# Fitting an antibody to a helical patch on a nucleotidyltransferase

The surface this antibody covers is mostly helical, with a short loop at one edge. It mixes acidic side chains with prolines, aromatic rings and a lysine, and it belongs to a nucleotidyltransferase domain-containing protein from Methanospirillum sp.

Target sequence: MQINLVHPNRPFVVPLIEKYLAIVTNTYSEKISDIILFGSVARGEDTKESDIDLLIVGKKEDWQLERELIDLAYDIGLEYGVYLSVKYVSADTYNRQKTFTLFQQIAMEGVSLVP

Starting antibody Fv: VH: QVQLQQSGADLVRPGASVKLSCTASGFTLTRFATHWVKQRPEQGLEWIGRINAGNGKTKYAPKFQDKATLTADTSSNTAYLQLSSLTSEDTAVYYCGRLNLGASWGQGTTLTVSS VL: DIVMTQSQKLMSTSVGDRVSITCKASQIVLSVVAWYQQKPGQSPKPLIYLASYRHTGVPDRFTGSGSGTDFTLTINNVQSDDLADYFCLQDYGTPYTFGAGTKLELK

In silico complex, binder last:
Amino acid sequence: MQINLVHPNRPFVVPLIEKYLAIVTNTYSEKISDIILFGSVARGEDTKESDIDLLIVGKKEDWQLERELIDLAYDIGLEYGVYLSVKYVSADTYNRQKTFTLFQQIAMEGVSLVP
Amino acid sequence: QVQLQQSGADLVRPGASVKLSCTASGFTLTRFATHWVKQRPEQGLEWIGRINAGNGKTKYAPKFQDKATLTADTSSNTAYLQLSSLTSEDTAVYYCGRLNLGASWGQGTTLTVSS
Amino acid sequence: DIVMTQSQKLMSTSVGDRVSITCKASQIVLSVVAWYQQKPGQSPKPLIYLASYRHTGVPDRFTGSGSGTDFTLTINNVQSDDLADYFCLQDYGTPYTFGAGTKLELK
């Protein structure tokens, strides 16, 4: 998997995202429909202080999976001194709530990271 | 500017416990994971575990699960490695460090366990 | 545990040469591999993180490459100051594990 993002000030952003993706897809592939990069990194507007924002679209509501995905992101982010911000939603909720502000932002700028 | 200052060499008897310290300067311990590594000439470098000082969560290599306890004091910006029930196998140099972005290791603490 | 194998324990070289030190993981670790330099009586010094990114202050003659299971540290234009032990580390999966090291010495 190759992510083509230009980040001269933070060269670790793509490798960090790739680490998270690989662990998540290796561990939870049957539970996840999509992983979407959004926010300032997806727009190419990030700074040294910017979070890395991911939405994970799961197949169903799953509070344990959501917690595990967030905890993994926190642990990985600390290796680089950044906040890897993970949000989780079921596919049903994501499709029903497309008009919500967050999901409209993702529709405009989001980059799906699952081929 | 990033530095990790470790406590000085220690000589202890078998069966005792020891607490090694690692004081950070140039960064705040809560911003990065703190890792501990054991080095012996014949066994090389062994990862003991890490602590996330911001939330107190730890992760240990299985062989150190019952040997090592990682703690941190955020007010003094200091991480600690406690080793219990010391044997000659615990004679080693112990390092604390940050991995990846801004990686830095302390100078090491030589621990000698001798009857 | 993921085993990191450095098949060359000792490599002899001359000042000015190009040398390549290899490290092989027992399973896929993506690009989540670091390289360290260590001289006698000193702590390990970070060189490379995430397979290919140099730490601040590391000379351009040190380059890292590879992904998956096969990783290489290349030293171009070897200097006498580069004579040391070199270790790889995978920090993809816990427990994190180091290679046994490769010693670089003069011919």

All structures and binding effects here come from prediction, not measurement. Numbering runs sequentially along each chain rather than by an antibody scheme. Antibody residues are marked heavy-chain or light-chain, and unmarked residues belong to the target.

At the start, the heavy chain covers the stretch from D71 to G81, while the light chain mainly covers P11 to I23. Each round makes a few swaps in the template, the best design so far.

## Around D75 and the neighbouring light-chain loops

A variant with heavy-chain H35->S, heavy-chain N55->V and light-chain Y96->S binds about as well as the template: true or false? False; predicted binding is far worse. Originally, heavy-chain H35 has no steady contact, heavy-chain N55 grazes Y74, and light-chain Y96 grazes K19 and E79. The variant cannot be placed reliably on the target. Such faint contacts do not explain the loss, though trading two rings for serines may remove support from the loops.

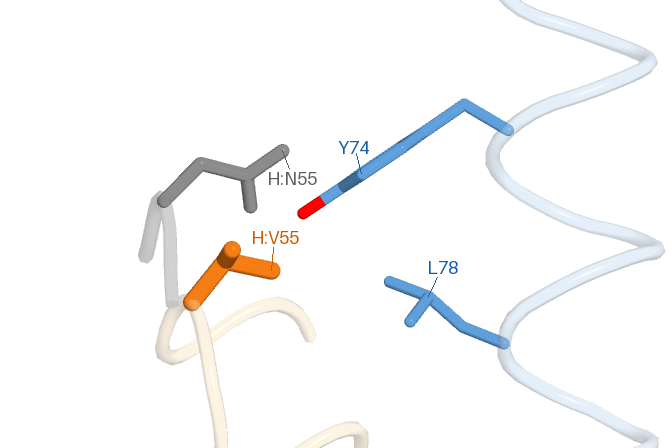
Heavy-chain N55->V near Y74 and L78, with the old side chain gray, the new one orange and target residues blue. Each close-up shows one of several predicted models, with close polar atoms joined by dashes; the description keeps to bonds found in a majority of the models.

What affinity change is expected from heavy-chain N52->D with heavy-chain L99->K? A decrease. The asparagine hydrogen-bonds to D75, whereas the aspartate bonds to Y74 instead and still rests against L78. The new lysine forms a salt bridge with E79, and heavy-chain K59 gains one with D75. Placing a carboxylate near D75, or a charge where leucine sat, may cost more than these bridges return.

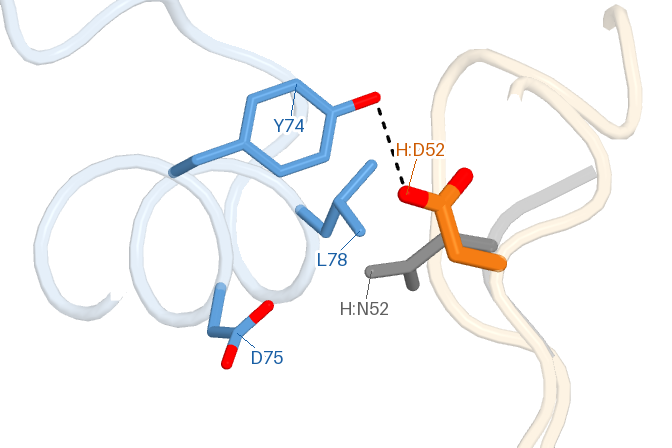
Heavy-chain N52->D beside Y74, D75 and L78.

Do light-chain L50->I and Y92->H leave binding unchanged? Yes, in the prediction. Isoleucine, similar to leucine in size and greasiness, keeps the contacts with F12, P15 and Y80. Histidine gives up the tyrosine's contact with I23 and only brushes K19. Meanwhile, K19 loses light-chain V32 but gains a hydrogen bond from light-chain Y96, so the changes may offset each other.

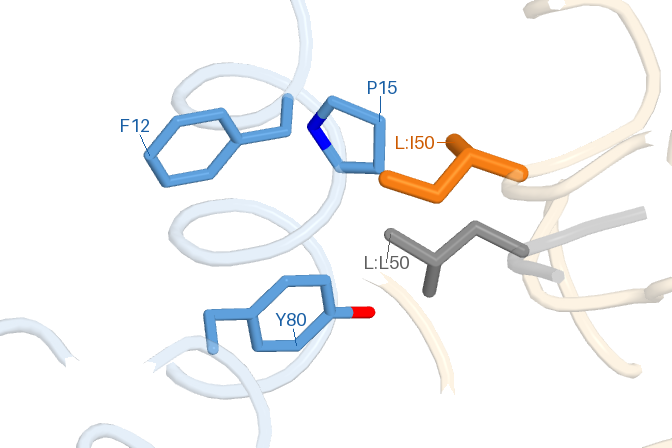
Light-chain L50->I against F12, P15 and Y80.

Suppose you could order heavy-chain N52->K with light-chain L30->E: would it bind better or worse than the template? Far worse, by prediction. The asparagine contacts D75 and L78, the leucine lies against A22, and their replacements yield no dependable model of the complex. Lysine near an acid sounds attractive, but it may be too long for this site. The glutamate, a charge on a nonpolar contact, could equally be responsible.

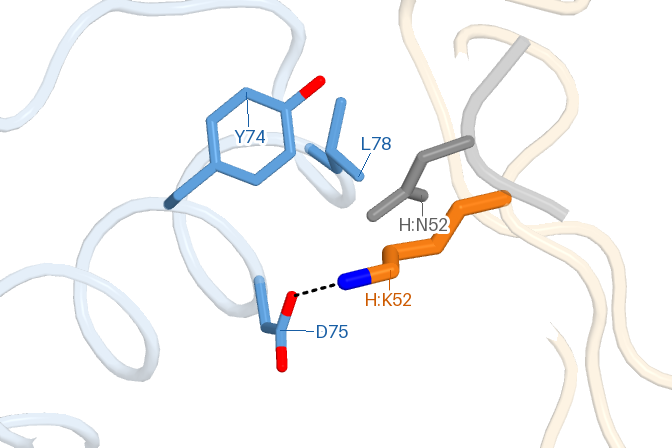
Heavy-chain N52->K near Y74, D75 and L78.

## Around Y80 and P11

True or false: heavy-chain N100->G with light-chain V32->A binds about as well as the template? True, as modelled. The asparagine lies against E79 and Y80, while glycine merely skims E79. Alanine loses the valine's contact with K19. These contacts appear to contribute little in this template.

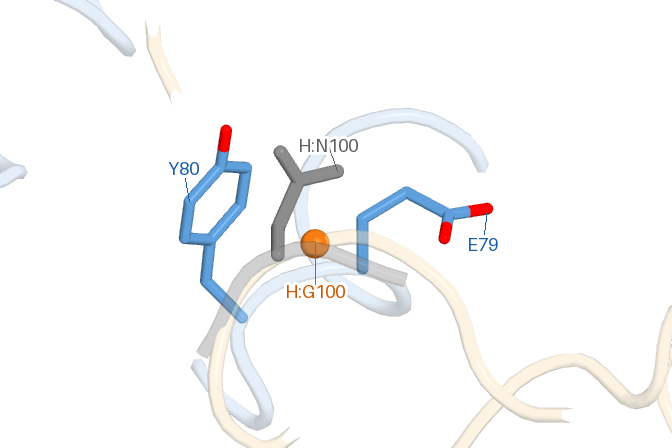
Heavy-chain N100->G beside E79 and Y80.

How is affinity expected to change with light-chain L30->R, Y53->L and Y96->R? Hardly at all. The first arginine keeps the contact with A22. Leucine loses the tyrosine's hydrogen bond to the P11 backbone and shifts from P11 and P15 to P11 and F12. The second arginine brings a like charge near K19, perhaps balanced by a new hydrogen bond from heavy-chain N100 to E79 and contact between light-chain Y49 and Y80.

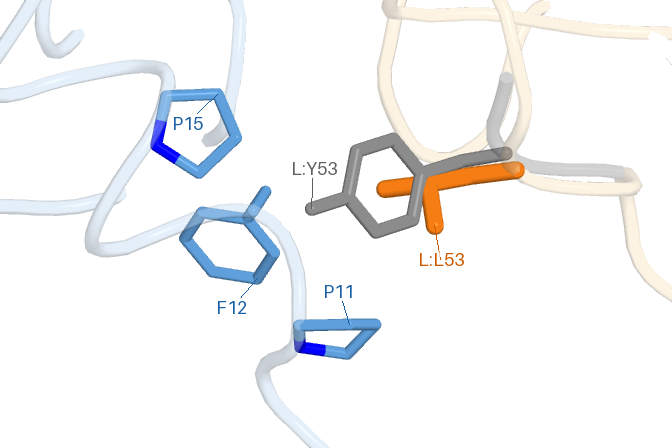
Light-chain Y53->L near P11, F12 and P15.

Is binding unchanged by light-chain Y49->F and Y53->A? Yes, the prediction is about the same. The framework phenylalanine settles against Y80, which its predecessor only grazed. Alanine keeps just a faint touch on P11, so a gain at one position may cover a loss at the other. Again, the hydrogen bond to P11 looks dispensable.

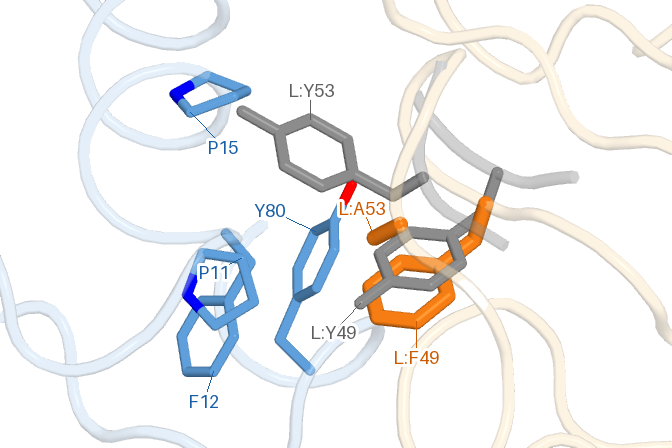
Light-chain Y53->A and Y49->F near P11, F12, P15 and Y80.

If you order heavy-chain F32->P with heavy-chain L99->Y, should you expect better or worse binding? Far worse. The phenylalanine covers Y80 and G81, the leucine has no steady target contact, and the variant finds no convincing placement. Proline removes the aromatic face and constrains the backbone, while tyrosine may crowd its neighbours. Either could upset the fit.

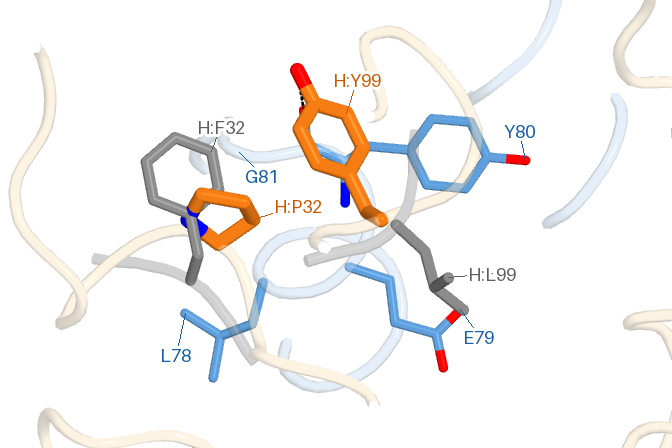
Heavy-chain F32->P and L99->Y near L78, E79, Y80 and G81.

Heavy-chain F32->L with light-chain Y92->L and Y96->H matches the template: true or false? False; computed binding is far worse. The original rings meet Y80 and G81, rest on I23, and skim K19 and E79, respectively. The new arrangement is too uncertain to read contacts from. Both variants lacking heavy-chain F32 fare badly, suggesting that its flat ring matters, although neither isolates it.

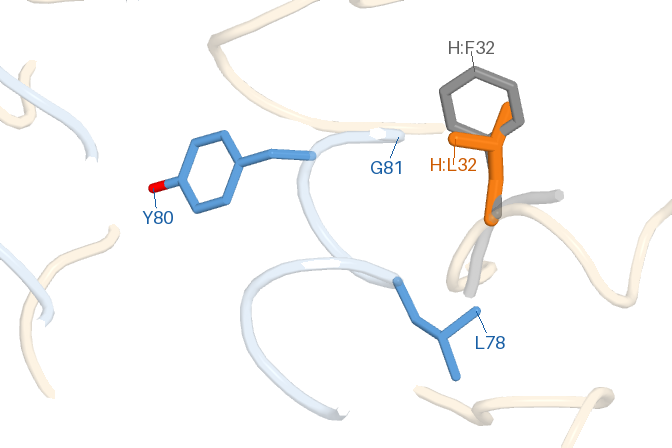
Heavy-chain F32->L near L78, Y80 and G81.

## The acidic helix and the F12 patch

What should happen to affinity with heavy-chain K57->R and L101->M? It is predicted to rise. Lysine forms a salt bridge with D71, whereas arginine's broad charged head bridges both D71 and D75. Methionine keeps the leucine's contacts with F12 and Y80, and its flexibility may ease the fit. Nearby, light-chain Y53 gains contact with F12, light-chain D91 hydrogen-bonds to Y80, and light-chain Y96 settles against E79. The credit cannot be divided, and both swaps enter the template.

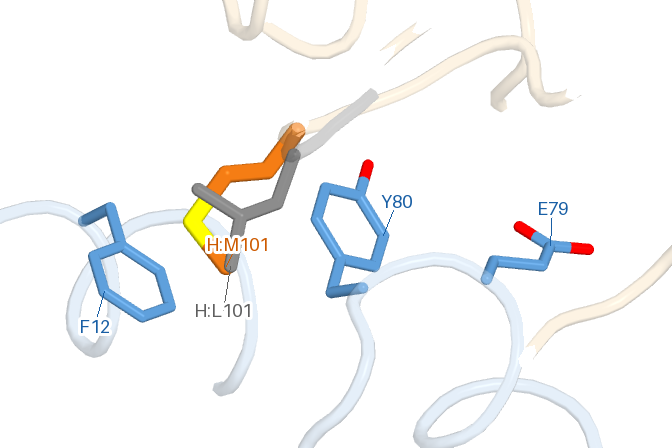
Heavy-chain L101->M beside F12, E79 and Y80.

Do light-chain L50->W and Y92->F leave binding where it is? No, predicted binding falls sharply. Tryptophan keeps the leucine's contact with P15 but loses Y80. Phenylalanine stays against A22 but lacks the hydroxyl for the hydrogen bond this template makes to N26. Heavy-chain M101 and light-chain D91 also lose Y80, suggesting that the bulky tryptophan disturbs a shared site.

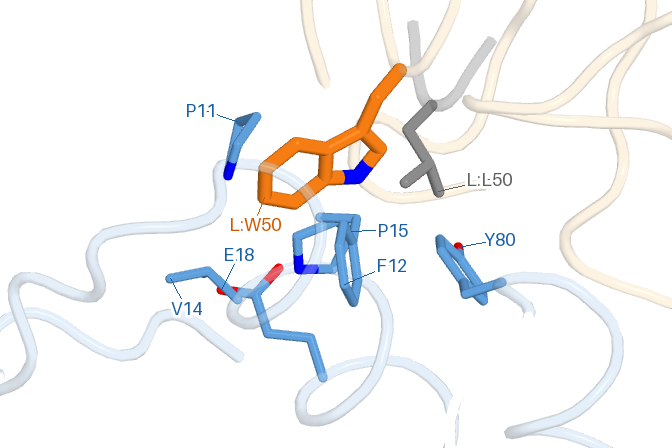
Light-chain L50->W among P11, F12, V14, P15, E18 and Y80.

Would an order for heavy-chain R31->N with light-chain S31->T and Y53->F get you a better or worse binder? A better one, by prediction, and all three swaps join the template. The asparagine brushes L78 and the threonine brushes P15, much as their predecessors do. Phenylalanine keeps contact with P11 and F12 without the backbone hydrogen bond, which suits a nonpolar patch. E79 exchanges its contacts with light-chain Y96 for a hydrogen bond from heavy-chain H35. No single change clearly explains the gain.

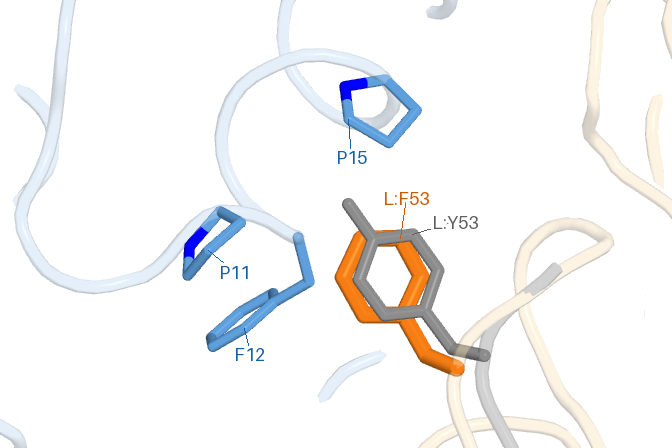
Light-chain Y53->F against P11, F12 and P15.

## The heavy-chain H3 loop and its surroundings

True or false: heavy-chain A33->S and N100->G with light-chain V32->A bind as well as the template? False; modelled binding is worse. Serine, like alanine, only skims the target near L78. Glycine loosens the contact with Y80, and the light-chain alanine loses K19. Those two swaps were neutral together earlier, so either the serine is costly or this template depends more on their contacts.

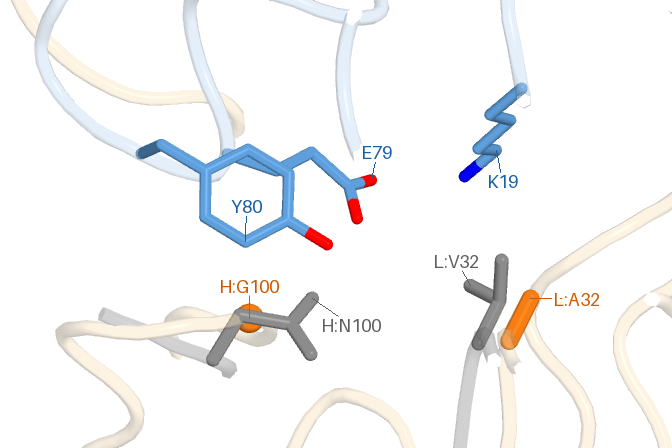
Heavy-chain N100->G and light-chain V32->A near K19, E79 and Y80.

What affinity change is expected from heavy-chain N100->G with light-chain F53->Y and Y92->V? A large decrease. Glycine only grazes Y80, the restored tyrosine slips from P11 and F12 to a slight touch on P11, and valine leaves A22 and just reaches I23. Heavy-chain F32 also loses G81. The interface seems to loosen in several places at once.

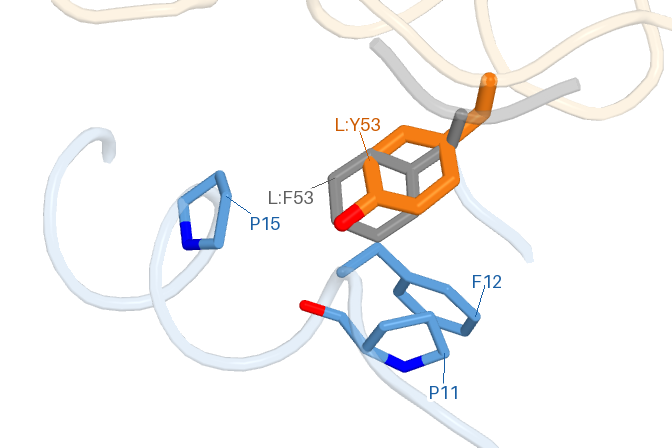
Light-chain F53->Y near P11, F12 and P15.

Does binding hold steady with heavy-chain T34->M and L99->I? Yes, as predicted. Neither threonine nor methionine makes steady target contact, and isoleucine skims E79 just as leucine does. Heavy-chain N55 gains contact with Y74 without evident benefit. Isoleucine probably preserves the local shape better than the lysine or tyrosine tried here.

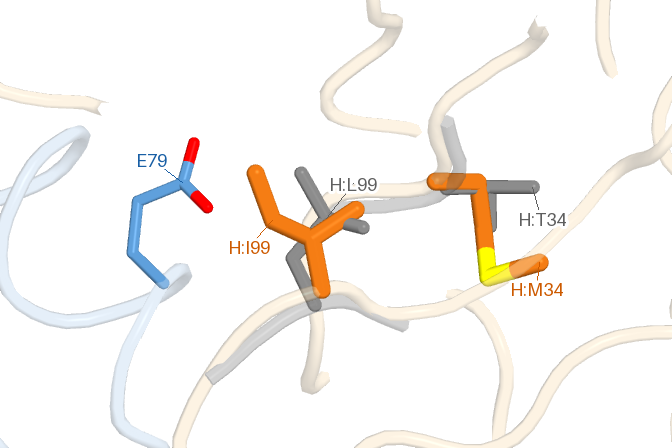
Heavy-chain L99->I and T34->M, shown with E79.

## Across the two helices

If you are weighing an order for heavy-chain R57->K and N100->P with light-chain F53->R, is it better or worse than the template? Predicted binding is far worse. Lysine bridges D75 but lets go of D71. Proline contacts E79 instead of Y80, and arginine only grazes P11 where phenylalanine covered P11 and F12. Heavy-chain H35 also loses its hydrogen bond to E79, while light-chain Y96 gains one. Both ionic and nonpolar contacts suffer, and either loss could matter.

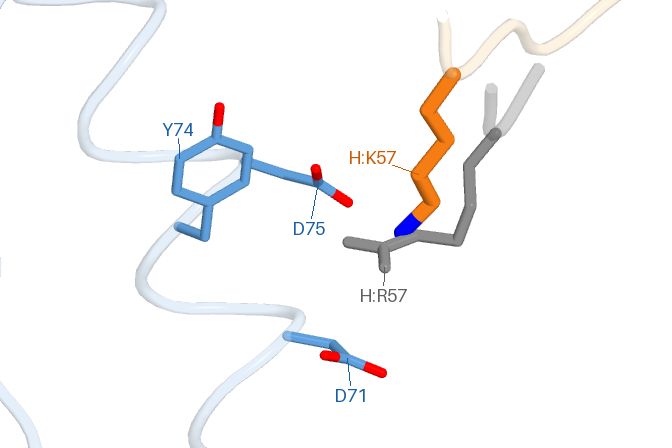
Heavy-chain R57->K beside D71, Y74 and D75.

Heavy-chain T30->M with light-chain L30->W and L50->S equals the template: true or false? False; computed binding is far worse. Methionine, like threonine, merely skims Y74 and L78. Tryptophan trades the leucine's contact with E18 for M1 and A22. Serine still meets P15 but replaces nonpolar contact with Y80 by a hydrogen bond. Despite new hydrogen bonds to E18 and E79, light-chain F53 loses F12, light-chain D91 loses Y80 and heavy-chain H35 loses E79. Polar additions may be poor substitutes for a snug hydrophobic fit.

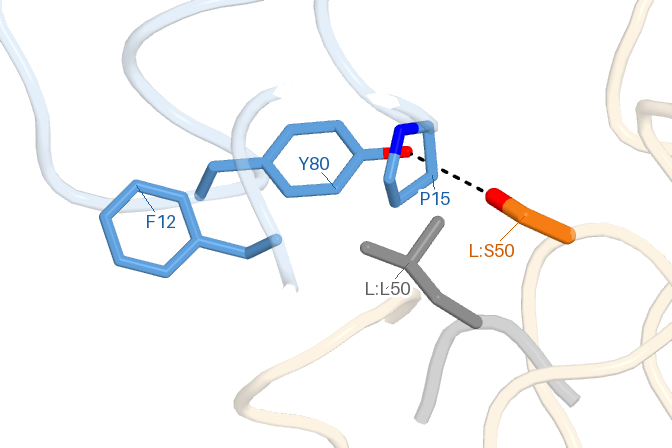
Light-chain L50->S near F12, P15 and Y80.

## What the target asks of a binder

The best design overall carries heavy-chain R31->N, K57->R and L101->M with light-chain S31->T and Y53->F. It is predicted to bind far better than the start, with moderate confidence in the modelled interface.

Final sequence: VH: QVQLQQSGADLVRPGASVKLSCTASGFTLTNFATHWVKQRPEQGLEWIGRINAGNGRTKYAPKFQDKATLTADTSSNTAYLQLSSLTSEDTAVYYCGRLNMGASWGQGTTLTVSS VL: DIVMTQSQKLMSTSVGDRVSITCKASQIVLTVVAWYQQKPGQSPKPLIYLASFRHTGVPDRFTGSGSGTDFTLTINNVQSDDLADYFCLQDYGTPYTFGAGTKLELK

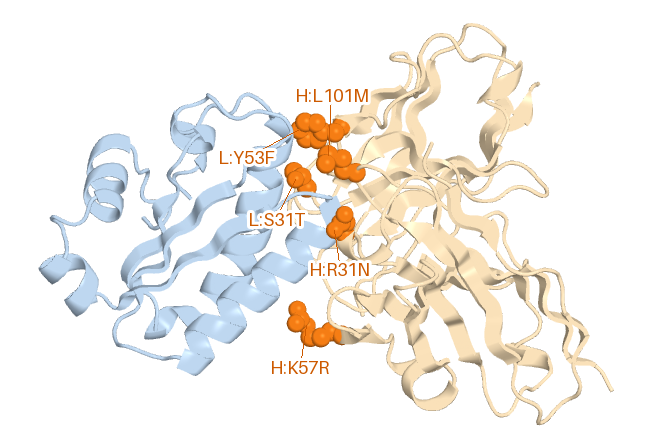
The whole final complex, with the target pale blue, the antibody pale orange and side chains that differ from the start as orange spheres.

Because swaps come in groups, preferences at single positions are inferences. Along the acidic helix, the predictions favor well-placed positive charges and neutral hydrogen-bond donors. Heavy-chain R57 spans D71 and D75, heavy-chain R50 and N52 also hold D75, and heavy-chain H35 reaches E79.

Over P11, F12, P15 and Y80, they favor nonpolar side chains of fitting size: methionine at heavy-chain 101, leucine or isoleucine at light-chain 50, and phenylalanine at light-chain 53. Around this patch, the best design keeps heavy-chain F32 over G81, heavy-chain N100 against Y80 and light-chain Y92 against A22. Light-chain D91 links K19 and Y80.

The predictions argue against either charge at heavy-chain 52, losing the ring at heavy-chain 32, proline at heavy-chain 100, lysine or tyrosine at heavy-chain 99, and much larger or smaller side chains at light-chain 50. They favor an added salt bridge or hydrogen bond only when the surrounding fit is preserved.